# Designing a small binder for SirA

The binder covers a patch of SirA, the sporulation inhibitor of replication protein from Pullulanibacillus, made of a helical surface and the neighbouring strand and loop residues. The patch offers leucine, phenylalanine and tryptophan side chains for nonpolar packing, along with polar groups and positively charged arginines.

The target sequence is: MRLYEIYLVHEHVANDYFGKDEKLFQLFVEMKTTQDMDLKEIINKQIKYVTQTIPALTVFHCVERKARFTQNKYLHKAWQDLRISDGKGFVNLRCLSGHLIVEATGSLNQEAWVFEVLRTLDDYFLAVDCQNYNSGWLKPPKTVALIKTKSEV

The starting design, an 85-residue minibinder, is: MSEEKRKEIRKEVRKVAKKILEKAKKQGKKPDLVAFLLLNEGFGVVDFIVNGNLGAALYEKYLNEDSDEALDAIQELDKVIAEVQ

The two are predicted to dock like this:
Amino acid sequence: MRLYEIYLVHEHVANDYFGKDEKLFQLFVEMKTTQDMDLKEIINKQIKYVTQTIPALTVFHCVERKARFTQNKYLHKAWQDLRISDGKGFVNLRCLSGHLIVEATGSLNQEAWVFEVLRTLDDYFLAVDCQNYNSGWLKPPKTVALIKTKSEV
Amino acid sequence: MSEEKRKEIRKEVRKVAKKILEKAKKQGKKPDLVAFLLLNEGFGVVDFIVNGNLGAALYEKYLNEDSDEALDAIQELDKVIAEVQ
């Protein structure tokens, strides 16, 4: 089973860390790997400082809407828990304090289309891969997307 | 849909949702959980749990359809949750 935590980073923080994203990513990875409770609390405060409230109702609504228009998707709902399956695997979306939890089985496509919805809602969603201790933006930084490589003669 | 209509929806959602979610918070209930109940179970269940009286039927007016009006209302509800918490 694959497990992700999704955070929404403030735009100004993402801009301040442009070109040095590794330091920001390490913060979230250290939260998962540190066993010292005092250090965990310090890291948690830093994460809360750099992140903003996720619009969880909007996220759930948009994921649910996409699932209803997708053939062979079966939706199971509970309060802050949404599961979509296709008979070969599933993706589960859950809201916790300050972040989303995405759990997936089967092909990588299971979580990918949830990530696709998130990318349409905001540019600054950051995913933490809890099993491989990686993190990254769900969408390429805006500056990179605006830079066009012209053909050189 | 006009921007005047969008502003009207946001204003109405904010007024009603803030009343419900602030009362839920005063009762020691989590405002985000109450908001998820409103979207999934509807106003009647939320009114029973939080208020014990009939209140405005916000969900029936905006939240029960897949429309731009519903999306605007849901986005405003998320903003109210962030403010109340």

At the start, the binder's second helix sets Phe36 against target Ala56, Leu57, Phe60, Trp79 and Gln80. Its fifth helix gathers Ile74, Leu77, Asp78 and Ile81 around target Leu57, while loop residue Asp66 forms salt bridges with target Arg65 and Arg68.

All structures and effects on binding here are computed predictions, not laboratory measurements. Each candidate carries mutations in the binder and is made from, and compared with, the best design so far.

1. Is F36Q with L37F bad news for binding? Yes, the prediction is worse. In the binder's second helix, Phe36 lies against a largely nonpolar patch, and Leu37 against target Trp79. The candidate cannot be placed reliably on the target, so its new contacts are unknown, and either mutation could be responsible.

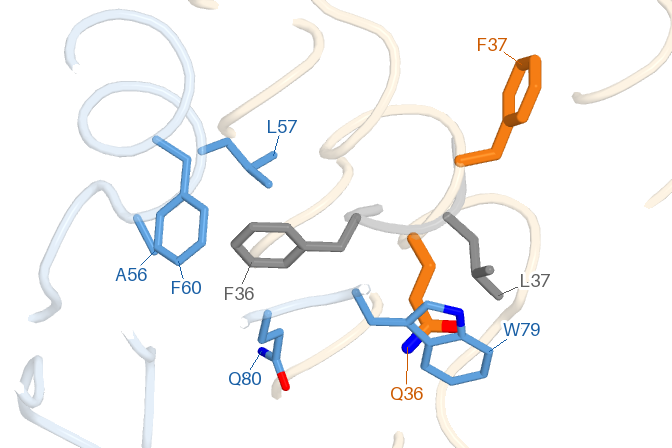
F36Q and L37F overlaid on the earlier pose, with old side chains gray, new ones orange, and target Ala56, Leu57, Phe60, Trp79 and Gln80 blue. Throughout, dashed lines are the polar contacts of just the one model drawn; the text counts only contacts that most of the models share.

2. Does F36E with L77F strengthen or weaken the complex? It is predicted to weaken it, and no dependable arrangement emerges. Glutamate brings a charge to the site of the binder's Phe36 ring, while phenylalanine enlarges a fifth-helix residue that rests on target Leu57. Buried charge and crowding are both plausible costs.

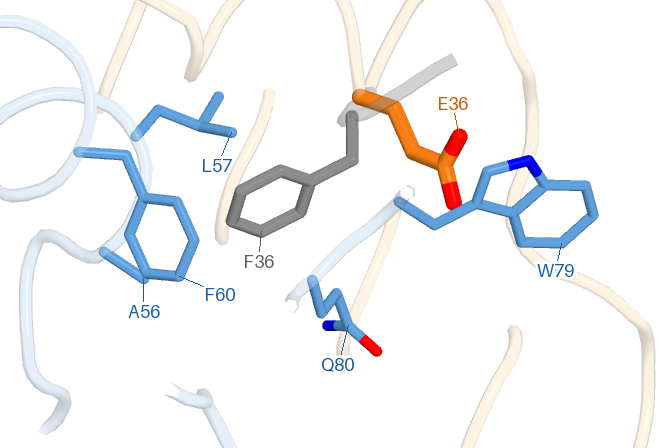
F36E overlaid on the earlier pose, beside target Ala56, Leu57, Phe60, Trp79 and Gln80.

3. For binding, is E65I with I81T an upgrade or a downgrade? A predicted downgrade. Binder Glu65, in a loop, only grazes target His61, whereas binder Ile81 helps cover target Leu57. A smaller, more polar threonine may cover that leucine less well, although the candidate's placement is too uncertain to show this.

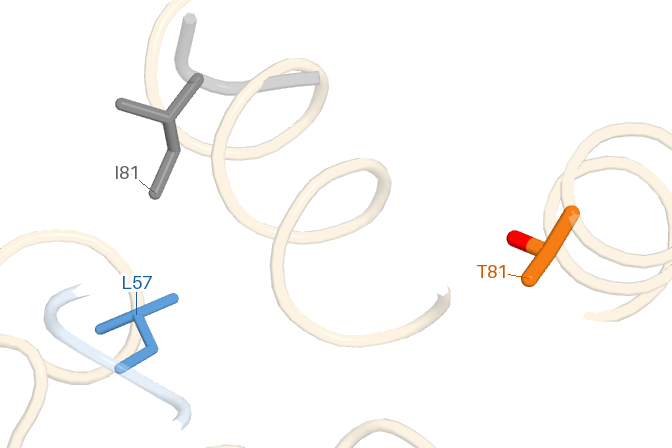
I81T overlaid on the earlier pose, beside target Leu57.

4. After F36Q alone, does the binder hold the target more or less avidly? Less avidly, the prediction suggests, with no trustworthy bound position. This isolates a mutation from the first candidate and shows that it is enough to do harm. Flexible, polar glutamine probably cannot replace an aromatic face against target Leu57, Phe60 and Trp79.

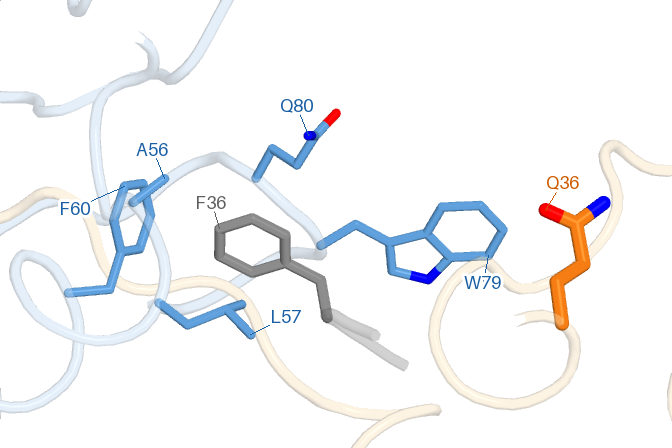
F36Q alone overlaid on the earlier pose, beside target Ala56, Leu57, Phe60, Trp79 and Gln80.

5. How does D32Y with D66S compare with the best design so far in affinity? It is predicted to match it closely. Binder position 32, in the second helix, trades a hydrogen bond to target Gln80 for packing against target Cys95, Leu96 and Ser97. Binder Ser66 gives up the salt bridges and only brushes target Arg65. A gain may offset a loss, or both may matter little; neither mutation is kept.

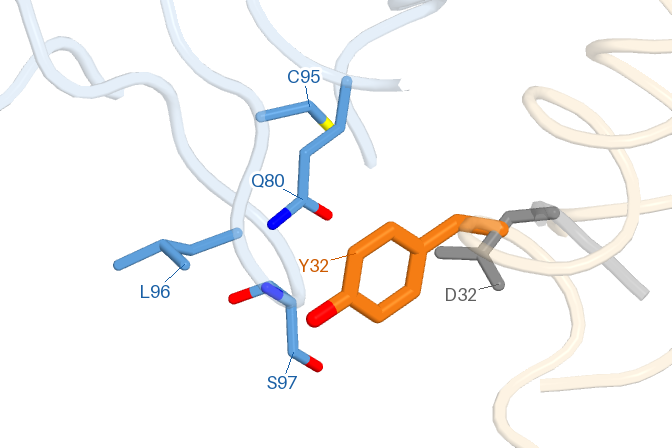
D32Y with target Gln80, Cys95, Leu96 and Ser97.

6. What would you expect D66A with I74K to do to binding, if anything? Probably weaken it, according to the prediction, which leaves the binder's position unresolved. Alanine cannot pair with the target's arginines, and lysine puts a charge where binder Ile74 meets target Leu57, Thr58 and His61. Either could contribute.

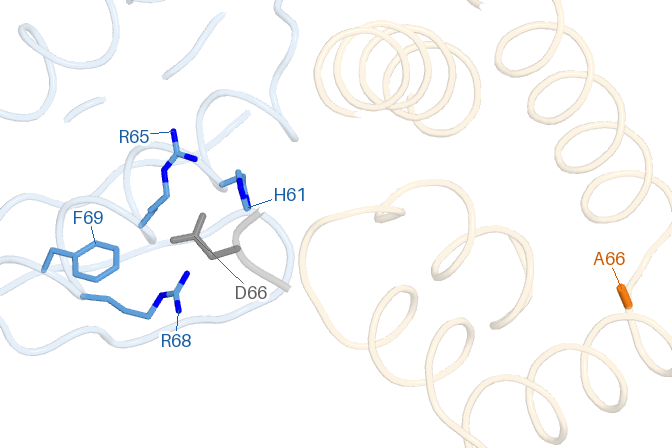
D66A overlaid on the earlier pose, beside target His61, Arg65, Arg68 and Phe69.

7. Is L39I with E65W bad news for binding? Yes, it is predicted to be. Binder Leu39 reaches target Leu57 from the second helix, and isoleucine branches closer to the backbone, which suits a helix less well. Tryptophan adds bulk to the loop near target His61. Without a reliable complex, the cause stays open.

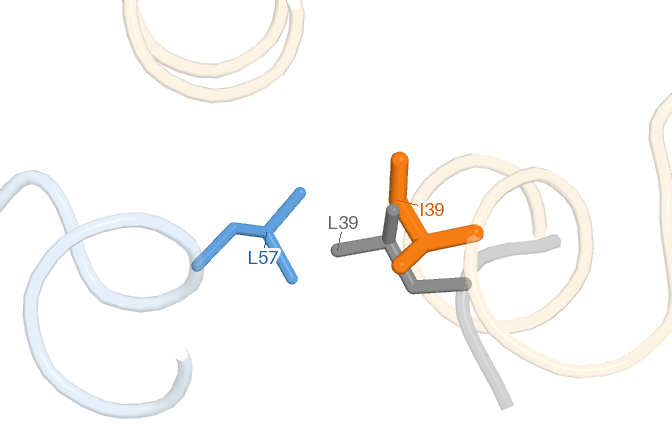
L39I with target Leu57.

8. Does L39M with I74M strengthen or weaken the complex? It weakens the modelled complex, whose geometry becomes uncertain. Both original side chains touch target Leu57, from different helices. Methionine is also nonpolar but is unbranched and more flexible, which suggests that shape matters in at least one of these positions.

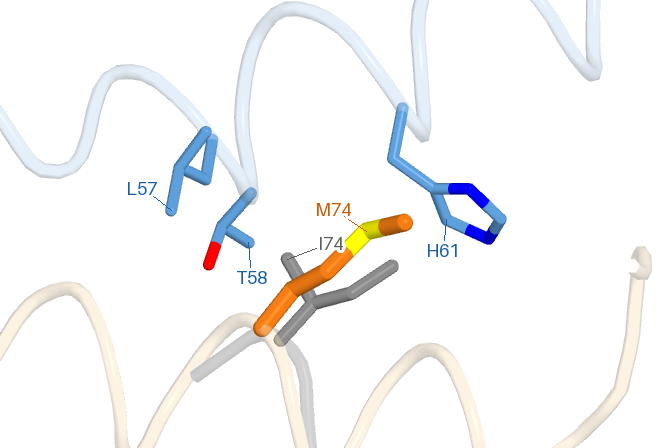
I74M with target Leu57, Thr58 and His61.

9. Is F36V an upgrade or a downgrade for binding? A computed downgrade, again without a convincing placement. Valine keeps binder position 36 nonpolar, but is probably too short to span target Leu57, Phe60 and Trp79 as the ring does. The starting design remains the best design so far.

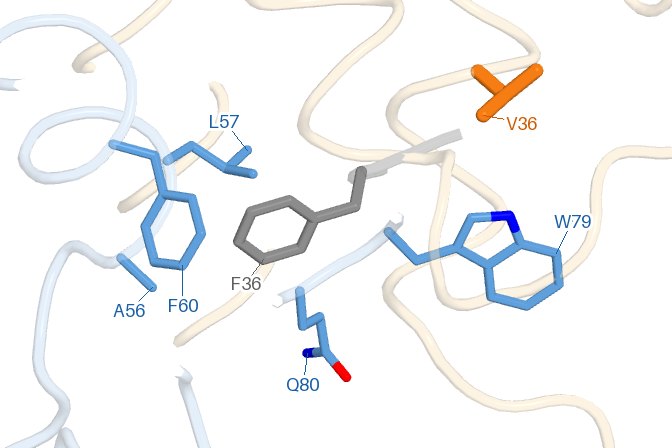
F36V overlaid on the earlier pose, beside target Ala56, Leu57, Phe60, Trp79 and Gln80.

10. After L33N and E65P, does the binder bind more or less avidly? More avidly, by the prediction, and both mutations are carried forward. In the second helix, Leu33 lies against target Trp79 and Gln80, whereas Asn33 finds no lasting partner. Binder Pro65 turns a glancing contact with target His61 into a backbone hydrogen bond. The binder also shifts: its Phe43 reaches target Leu57 and Phe60 and its Asn40 meets target Trp79, while its Phe36 leaves target Ala56 and Phe60 and its Leu37 leaves target Trp79. Proline may steady the loop, but neither mutation can be credited alone.

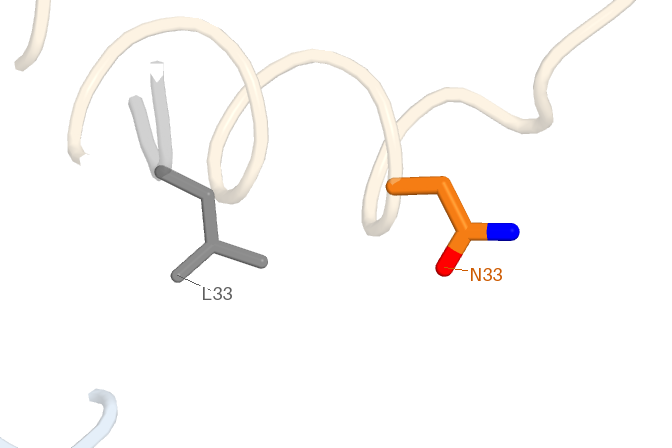
L33N with the old binder overlaid on the new pose, and no target residue near enough to draw.

11. How does K29L with F36E compare with the best design so far? Its predicted affinity falls short. Binder loop position 29 has no stable contact before or after. Binder Phe36 only skims target Trp79 and Gln80 at this stage, while Glu36 touches target Cys95 and hydrogen-bonds to the backbone of target Ser97. The binder moves and gains some contacts elsewhere, but its Phe43 and Ile81 come off target Leu57, which may outweigh them.

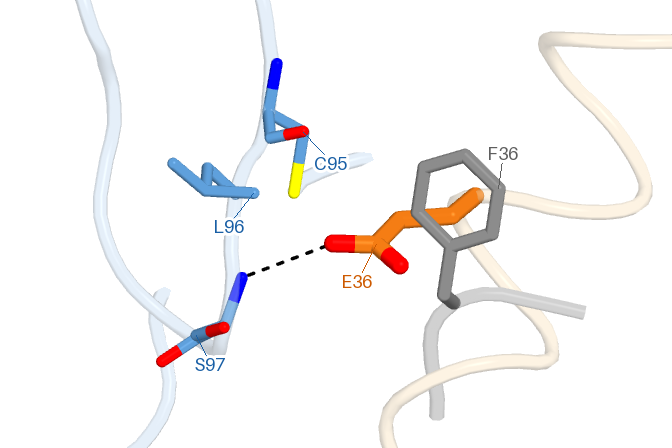
F36E with target Cys95, Leu96 and Ser97, the old binder overlaid on the new pose.

12. What would you expect L71Q with Q85M to do to binding? The prediction is a large weakening. Binder Leu71, in the fifth helix, lightly touches target Thr58, His61 and Cys62, and the binder's last residue, Gln85, hydrogen-bonds to target Thr53. Methionine lacks glutamine's amide, but these modest contacts hardly explain so large a drop, and the new ones cannot be read reliably.

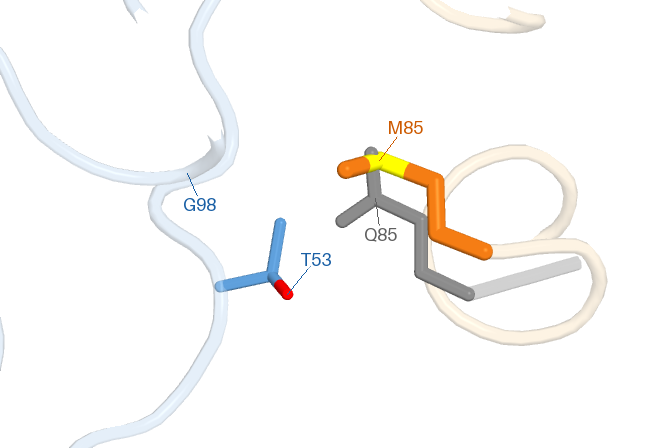
Q85M with target Thr53 and Gly98.

13. Is L39I with A82Y bad news for binding? Yes, predicted binding suffers. Binder Leu39 rests on target Leu57 and Gln80, but Ile39 holds neither; position 82, in the fifth helix, touches target Thr53 either way. The binder shifts, gaining contacts through its Asn33 and Phe36 while its Phe43 leaves target Leu57 and Phe60. Both candidates containing L39I fare worse, which casts suspicion on it without isolating it.

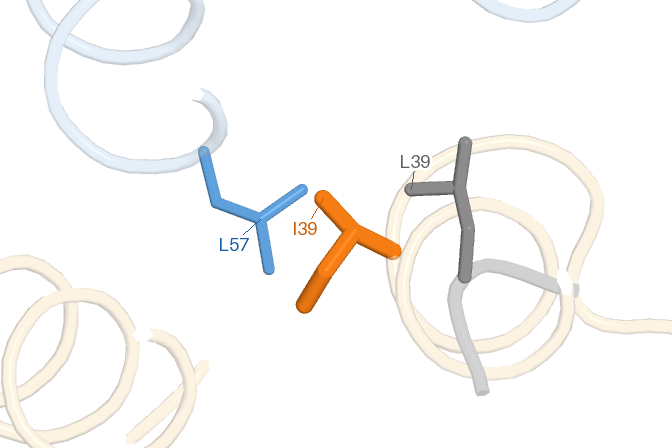
L39I with target Leu57, the old binder overlaid on the new pose.

14. Does D78E strengthen or weaken the complex? It is predicted to weaken it greatly. Binder Asp78 sits against target Pro55 and Leu57 and hydrogen-bonds to the backbone of target Ala56, Leu57 and Thr58, as well as the Thr58 side chain. This resembles a helix cap, in which a carboxylate satisfies the exposed amides at the start of a helix. Glutamate keeps the charge yet gives no credible complex, so its extra carbon probably spoils a precise fit.

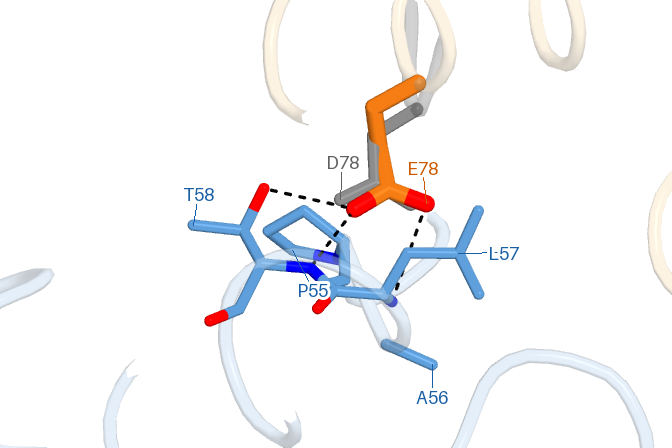
D78E with target Pro55, Ala56, Leu57 and Thr58.

15. Is D66R an upgrade or a downgrade for binding? A large predicted downgrade, with no secure placement. Binder Asp66 now lies against target Arg65 and Phe69 and forms a salt bridge with target Arg68. A long, positive side chain is likely to be repelled there. That would fit the earlier tolerance of small, neutral serine, although serine came with another mutation.

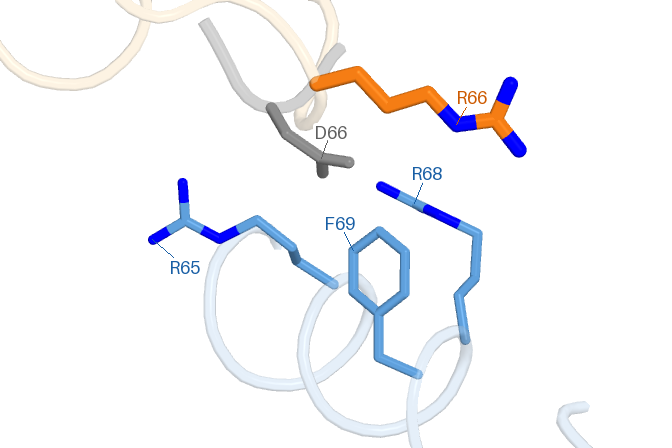
D66R overlaid on the earlier pose, beside target Arg65, Arg68 and Phe69.

16. After D32L, does the binder bind more or less avidly? More avidly, as modelled, and the mutation is kept. Binder Asp32 has no persistent contact at this stage, whereas Leu32 settles against target Ala56 and Leu57. Binder Phe36 regains target Leu57 and Phe60 as binder Phe43 leaves them; binder Asn33 bonds to target Gln80, and binder Asn40 leaves target Trp79. Exchanging an idle charge for nonpolar packing is a likely reason for the gain.

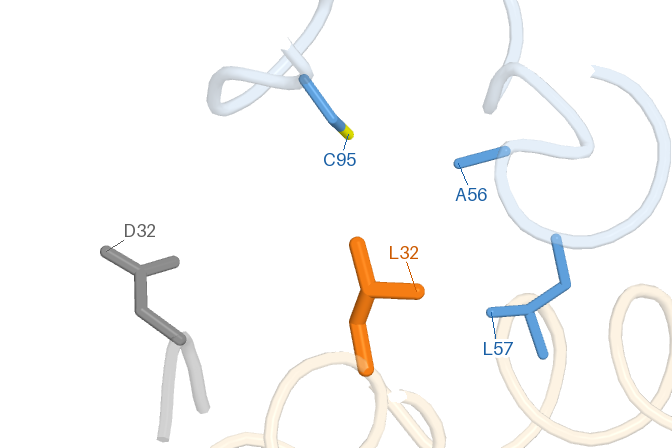
D32L with target Ala56, Leu57 and Cys95, the old binder overlaid on the new pose.

17. How does L32Y with L71F compare with the best design so far? Its computed affinity is about the same. Binder Tyr32 keeps target Ala56 and Leu57 and extends to target Gln80 and Cys95. Binder Phe71 meets target Thr58 more fully than leucine does, and binder Phe36 gains target Trp79, but binder Gln75 loses that threonine. Wider contact brings no evident benefit, so both leucines stay.

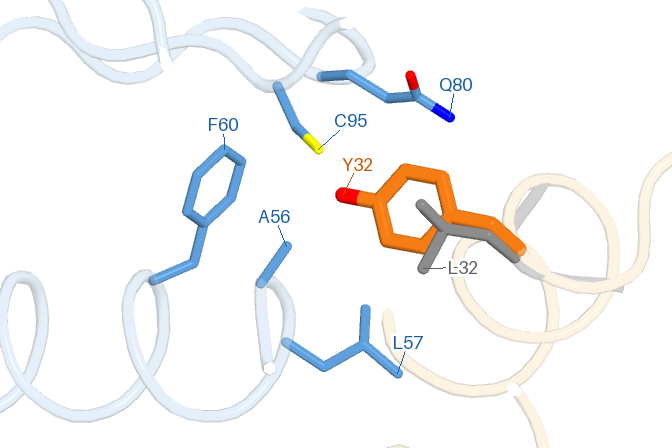
L32Y with target Ala56, Leu57, Phe60, Gln80 and Cys95.

18. What would you expect F36W with L37W to do to binding? Probably strengthen it, the prediction says, and both mutations are carried forward. Binder Phe36 touches target Leu57, Phe60 and Gln80; Trp36 keeps these and adds target Ala56 and Trp79. Binder Trp37 lies against target Trp79, as the leucine does. The larger rings plausibly fill this patch better, though their contributions cannot be separated.

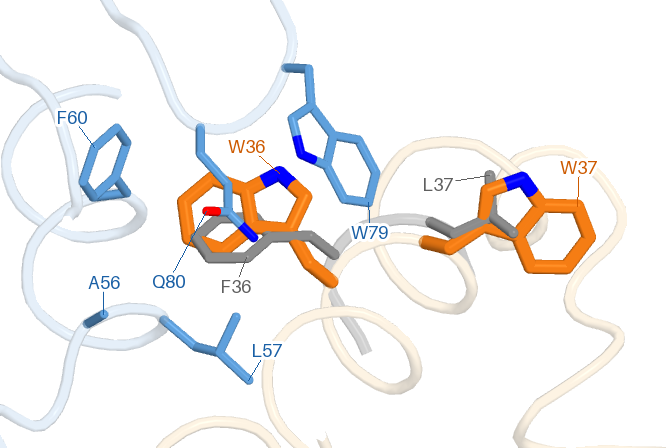
F36W and L37W with target Ala56, Leu57, Phe60, Trp79 and Gln80.

19. Is W36Q with I74V bad news for binding? Yes, predicted binding is far worse. Binder Gln36 abandons the patch that tryptophan covers and merely grazes target Leu96, while binder Val74 retains target Leu57, Thr58 and His61. The binder shifts, and its Leu32 and Asn33 lose their packing. Loss of the ring is the likelier cause, given the earlier result for F36Q alone.

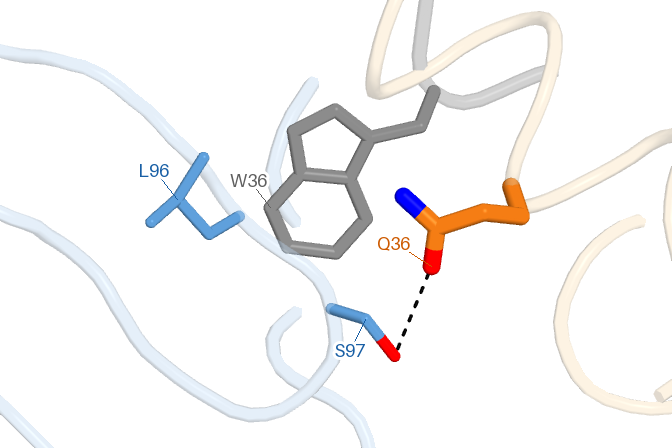
W36Q with target Leu96 and Ser97, the old binder overlaid on the new pose.

The best design overall is candidate 18, which carries D32L, L33N, F36W, L37W and E65P. It is predicted to bind far better than the start, and its interface is modelled with confidence.

Its sequence is: MSEEKRKEIRKEVRKVAKKILEKAKKQGKKPLNVAWWLLNEGFGVVDFIVNGNLGAALYEKYLNPDSDEALDAIQELDKVIAEVQ

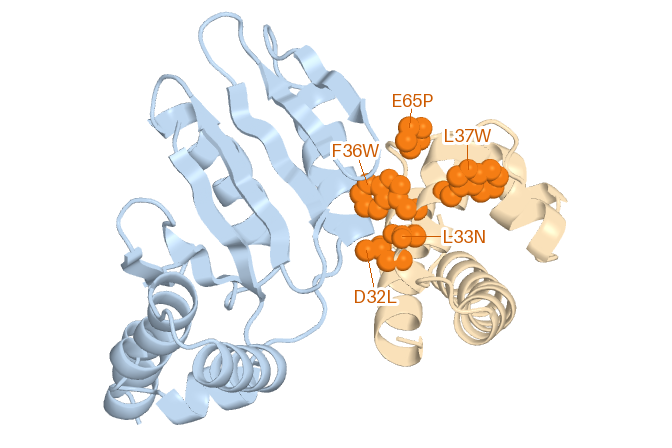
The final complex, with the target pale blue, the binder pale orange, and side chains that differ from the start as orange spheres.

The predictions favor a binder that surrounds target Leu57 with nonpolar side chains and covers neighbouring target Phe60 and Trp79. In the binder's second helix, that means a large aromatic residue at 36, best as tryptophan paired with Trp37, and leucine at 32. Binder Leu39, Ile74, Leu77 and Ile81 complete the enclosure; every candidate that alters them fares worse, though always alongside a second mutation.

Around this core, the predictions favor aspartate at binder position 78 to cap the target helix, and retain aspartate at 66 facing target Arg68. Binder Asn33 and Pro65 help as a pair, and end up hydrogen-bonded to target Gln80 and His61 respectively. The clearest things to avoid in the binder are a small, polar or charged residue at 36, a longer acid at 78, and a positive charge at 66.